# Reading the interface between a minibinder and a PqqD family protein

The starting design is a helical minibinder of 86 residues, and modelling finds no well-defined way for it to sit on its target, a PqqD family protein from Mesorhizobium. All structures and binding effects here are computed rather than measured, so they may be mistaken.

Target sequence: MPLSDVYAVASRDIVFESFDGEAVVLDLSNGKYFGFSDSGSKVWQALSSGVGTEALIRSAAGRIDAAAIEAFITQLVEFGLLAPSSATPLPSFDDLPAALAAASEPLHVSVHDDLADLIIVDPIHEVEEPLGWPAVKQVS

Starting binder sequence: LFFFLKLFKKPKNEKEFIKFMKDFLKYLRKKYGASNQQLLKLIAMLMKIMRDMKKGPGEDEPFDEKAKEIGMEEFYQIIINFAKSQ

Each variant is made from the current lead, the best-ranked design so far, and is compared with it.

## 1. Leu25Glu

Introducing Leu25Glu into the binder decreases its predicted affinity for the target. The substitution trades a hydrophobic side chain in helix 2 for a negatively charged one. Neither design docks reliably, so contacts cannot explain the drop. The starting design remains the lead.

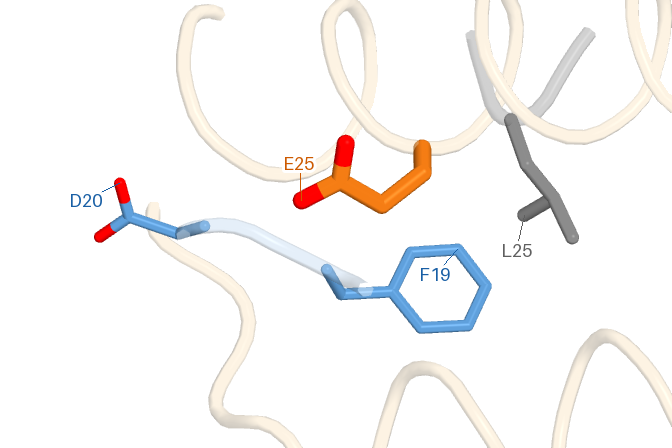
Leu25Glu near target Phe19 and Asp20, with the old binder laid onto the new pose and the old side chain in gray, the new one in orange and target residues in blue. The close-ups each come from a single predicted structure, whose polar contacts are dashed; the discussion ignores those that don't recur across predictions.

## 2. Asn81Ile

For Asn81Ile, the call is that predicted binding is essentially flat. A polar amide in helix 4 becomes a branched hydrocarbon, and the binder's placement stays uncertain. The substitution is not carried forward.

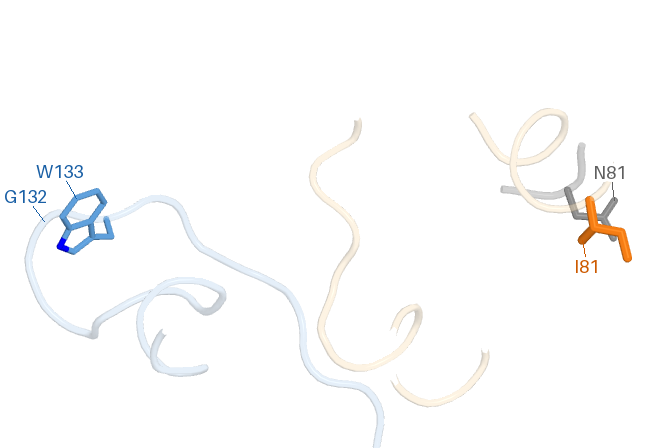
Asn81Ile, with target Gly132 and Trp133.

## 3. Leu40Lys

As far as predicted binding goes, Leu40Lys is detrimental. Helix 3 exchanges a hydrophobic residue for a long, positively charged one. Losing nonpolar surface may be the cost, but neither design has a dependable pose to check this against. Leu40 stays.

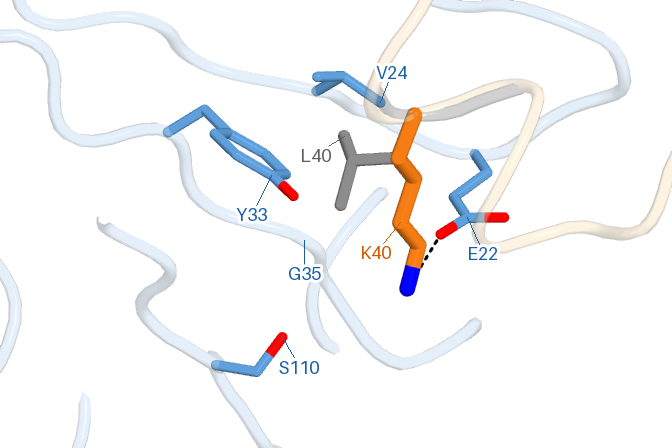
Leu40Lys, with the old binder laid onto the new pose, near target Glu22, Val24, Tyr33, Gly35 and Ser110.

## 4. Ile18Arg

The Ile18Arg variant is predicted to bind the target far better, and the binder now settles into a definite position. From helix 2, Arg18 hydrogen-bonds to target Tyr33 and His112 and also rests against the histidine.

Isoleucine's side chain cannot form hydrogen bonds, whereas arginine offers both reach and a flat guanidinium group rich in donors. These directional contacts plausibly fix where the binder sits. This variant becomes the current lead.

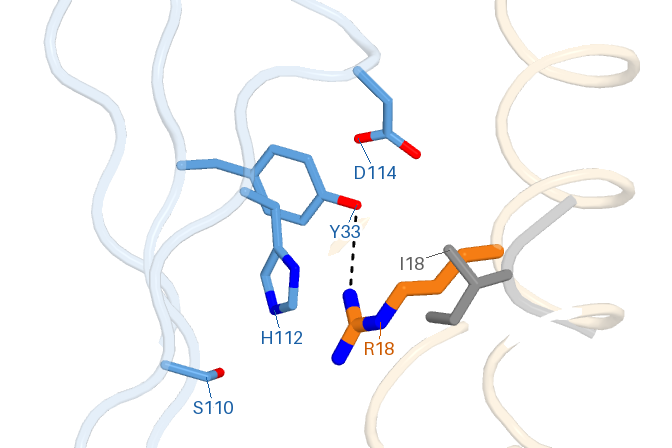
Ile18Arg, with target Tyr33, Ser110, His112 and Asp114.

## 5. Ser35Met

Ser35Met is strongly unfavorable for predicted binding. In the lead, Ser35 lies in the loop between helices 2 and 3 and only grazes target Asp122. With methionine there, the complex loses its defined arrangement.

So slight a contact does not explain so large an effect. A small polar residue may help shape the turn into helix 3, or methionine may be too bulky for the spot. Ser35 is retained.

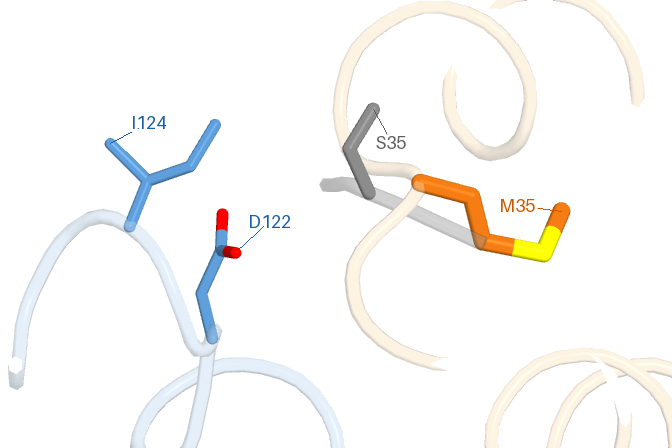
Ser35Met, with the variant laid onto the earlier design's pose, near target Asp122 and Ile124.

## 6. Arg29Leu

Arg29Leu is a large loss for modelled binding. Arg29, on helix 2, hydrogen-bonds to the backbone of target Leu118 and lies against both that residue and target Pro123. The leucine variant no longer docks convincingly.

Leucine can supply nonpolar contact, but it is shorter and has no side-chain donor, which suggests that arginine's reach and hydrogen bond matter here. The lead keeps Arg29.

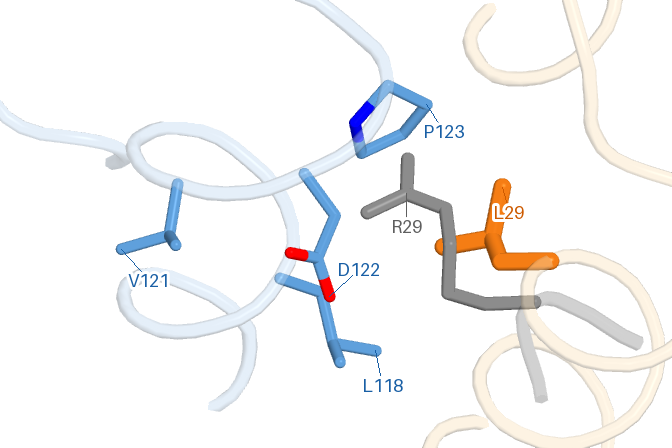
Arg29Leu, with target Leu118, Val121, Asp122 and Pro123.

## 7. Leu40Phe + Ala44Asn

Introducing Leu40Phe + Ala44Asn sharply decreases the computed affinity. In the lead, Leu40 nestles among target Val15, Phe16, Glu17, Val24 and Leu26, while Ala44, a turn further along helix 3, touches the same Val24. The variant has no reliable placement.

A rigid aromatic ring may overfill the leucine's site, and asparagine brings extra bulk and polarity to a hydrophobic contact. Either or both could be responsible, and neither is kept.

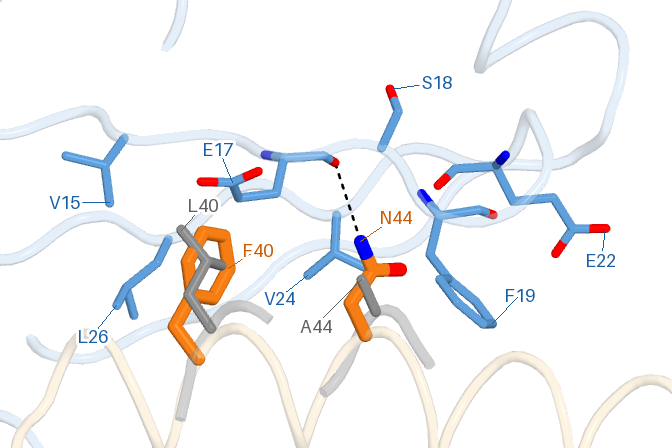
Leu40Phe + Ala44Asn, with target Val15, Glu17, Ser18, Phe19, Glu22, Val24 and Leu26.

## 8. Lys26Gln + Arg51Lys

The call for Lys26Gln + Arg51Lys is that predicted binding is up. On helix 2, Gln26 keeps the contact with target Leu118 but gives up the lysine's salt bridge to target Asp117. On helix 3, Lys51 preserves the arginine's salt bridges to target Glu22 and Glu105 and its hydrogen bond to the backbone of target Phe36, while ceasing to touch target Ser37.

No new contact accounts for the gain, and neither substitution can be credited alone. Both pass into the new lead.

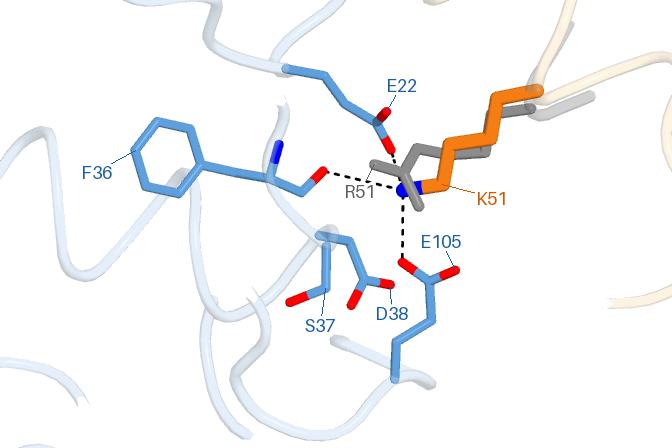
Arg51Lys, with target Glu22, Phe36, Ser37, Asp38 and Glu105.

## 9. Ile43Tyr

In terms of expected binding, Ile43Tyr is highly detrimental. Ile43, on helix 3, fits against target Tyr33 and Leu115, and with tyrosine in its place the docking becomes uncertain. The larger ring and its hydroxyl probably suit this close hydrophobic contact poorly. The current lead stands.

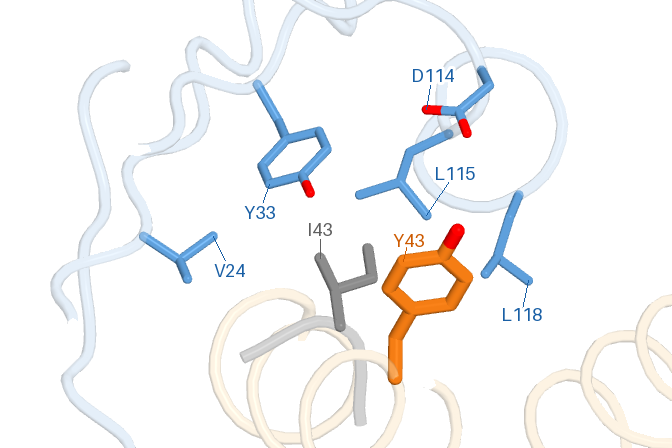
Ile43Tyr, with target Val24, Tyr33, Asp114, Leu115 and Leu118.

## 10. Ile43Ser

The Ile43Ser variant is expected to bind far worse. It too lacks a clear pose, and serine is likely too small and polar to replace isoleucine's packing against target Tyr33 and Leu115. Together with the tyrosine result, this points to a need for a medium-sized, nonpolar side chain. Ile43 stays.

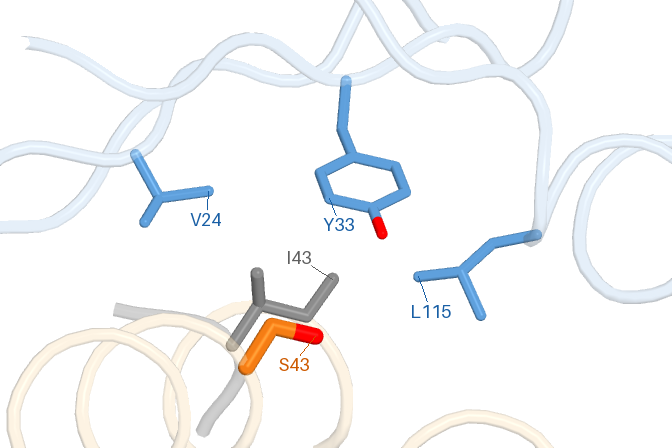
Ile43Ser, with target Val24, Tyr33 and Leu115.

## 11. Glu74Arg

Glu74Arg is favorable for predicted binding. Glu74, on helix 4, has no lasting contact with the target, whereas Arg74 forms a salt bridge with Asp20 in a target loop. The binder also shifts: its Lys22 gains a salt bridge to target Asp117, and its Lys48 loses one to target Asp20.

Swapping a negative charge for a positive one near an acidic loop plausibly improves the electrostatic match. With several contacts moving, the gain cannot be assigned to any one salt bridge. This variant becomes the current lead.

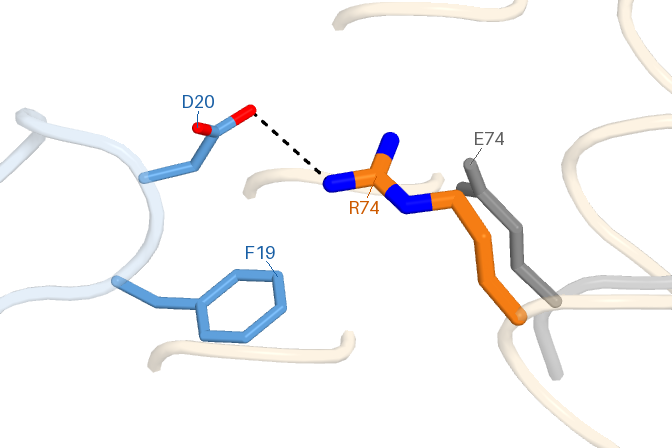
Glu74Arg, with target Phe19 and Asp20.

## 12. Lys22Arg

Lys22Arg is roughly binding-neutral in the prediction. Either residue at this helix 2 position hydrogen-bonds to the backbone of target Asp114, leans on target Leu115 and pairs with target Asp117. A long side chain with a positive tip seems sufficient, and the lead keeps Lys22.

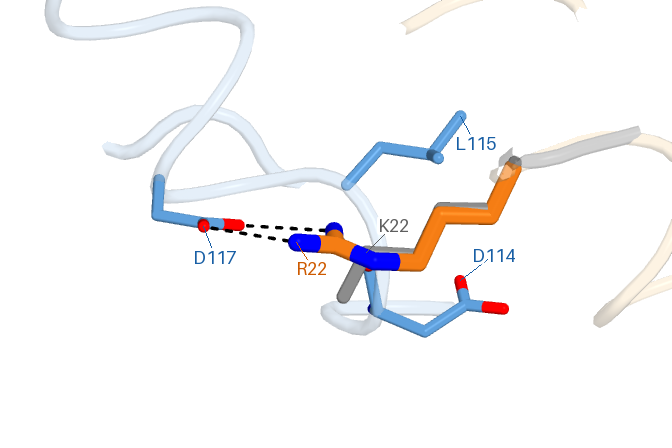
Lys22Arg, with target Asp114, Leu115 and Asp117.

## 13. Lys6Asn

Introducing Lys6Asn leaves the predicted affinity about unchanged. Neither side chain at this helix 1 position engages the target consistently. Elsewhere, binder Gln37 picks up a contact with target Leu131, and binder Lys22 loses its salt bridge to target Asp117. These changes may be minor or may offset each other. The substitution is not adopted.

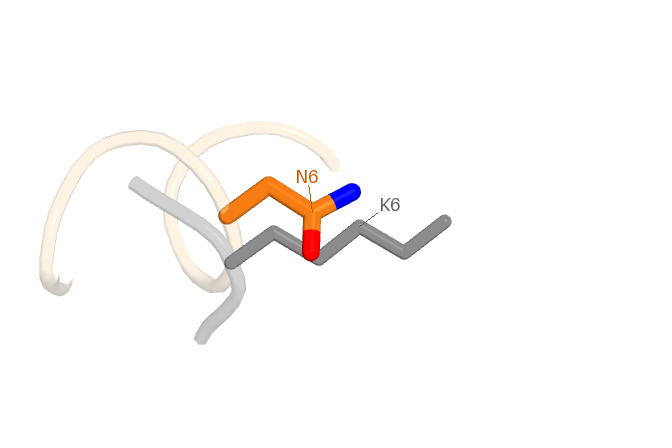
Lys6Asn, with no target residue close enough to be drawn.

## 14. Asn36Met

For Asn36Met, the call is that modelled binding is down. Asn36, at the start of helix 3, touches target Leu28 and Ile119 and hydrogen-bonds to the latter's backbone. Methionine keeps that packing and reaches target Leu26 as well, but loses the hydrogen bond.

The pose moves, so that binder Leu25 leaves target Leu115 and binder Arg29 loses its hydrogen bond to the backbone of target Leu118. The added hydrophobic contact apparently fails to repay the loss of a polar one that helps align the helices. Asn36 stays.

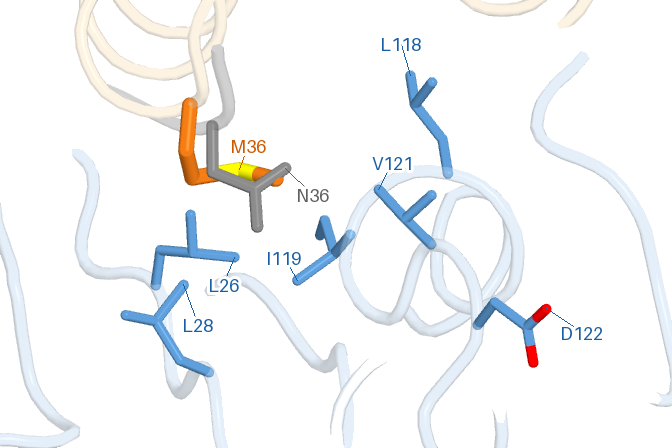
Asn36Met, with target Leu26, Leu28, Leu118, Ile119, Val121 and Asp122.

## 15. Arg74Lys

As far as computed binding goes, Arg74Lys is about neutral. Lys74 drops the salt bridge to target Asp20 and finds no other regular partner. This suggests that the benefit of Glu74Arg comes more from removing a negative charge, or adding a positive one, than from that particular pairing. The lead retains Arg74.

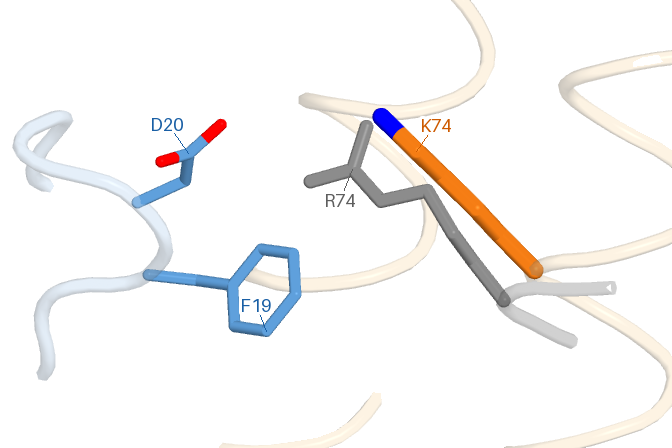
Arg74Lys, with target Phe19 and Asp20.

## 16. Lys51Tyr

The Lys51Tyr variant is predicted to bind far worse. Lys51 forms salt bridges with target Glu22 and Glu105, while the uncharged tyrosine instead meets target Val15 in a shifted pose. Helix 2 is affected too: binder Met21 leaves target Tyr33, and binder Lys22 loses its hydrogen bond to target Asp114 and its salt bridge to target Asp117.

A positive charge at position 51 therefore seems to help hold the wider interface in place. The substitution is not kept.

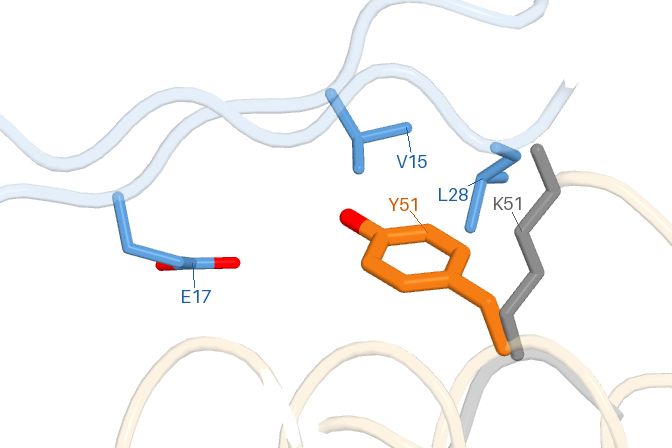
Lys51Tyr, with the old binder laid onto the new pose, near target Val15, Glu17 and Leu28.

## The best design and what the target wants

The best-ranked design is variant 11, which carries Ile18Arg + Lys26Gln + Arg51Lys + Glu74Arg. It is predicted to bind far better than the starting design, through a confidently modelled interface.

Final binder sequence: LFFFLKLFKKPKNEKEFRKFMKDFLQYLRKKYGASNQQLLKLIAMLMKIMKDMKKGPGEDEPFDEKAKEIGMERFYQIIINFAKSQ

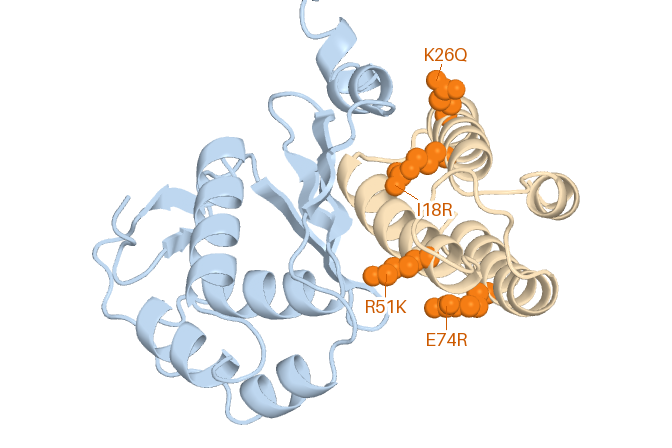
The whole final complex, with the target in pale blue, the binder in pale orange and the side chains that differ from the start as orange spheres.

The predictions favor a closely fitted hydrophobic center carried by binder helices 2 and 3. Leu40 and the small Ala44 lie on the target's strands around Val15, Val24 and Leu26, and the medium-sized, aliphatic Ile43 meets target Tyr33 and Leu115. Binder Met21, Leu25, Leu39, Met45 and Met47 extend this nonpolar surface.

Around that center, they favor well-placed hydrogen-bond donors: binder Arg18 for target Tyr33 and His112, and binder Arg29 and Asn36 for the target backbone at Leu118 and Ile119. They also favor positive charge facing the target's acidic residues, with lysine or arginine serving about equally at binder positions 22 and 74, and lysine at 51. Not every salt bridge appears essential, since the best design does without one at position 26.

The predictions argue against replacing binder Ser35, Arg29 or Asn36 with hydrophobic residues, putting a bulky or small polar residue at 43, enlarging 40 and 44 together, or trading the charge at 51 for an aromatic ring. Glutamate at 25 and lysine at 40 are also disfavored, though both are tested only in the starting design.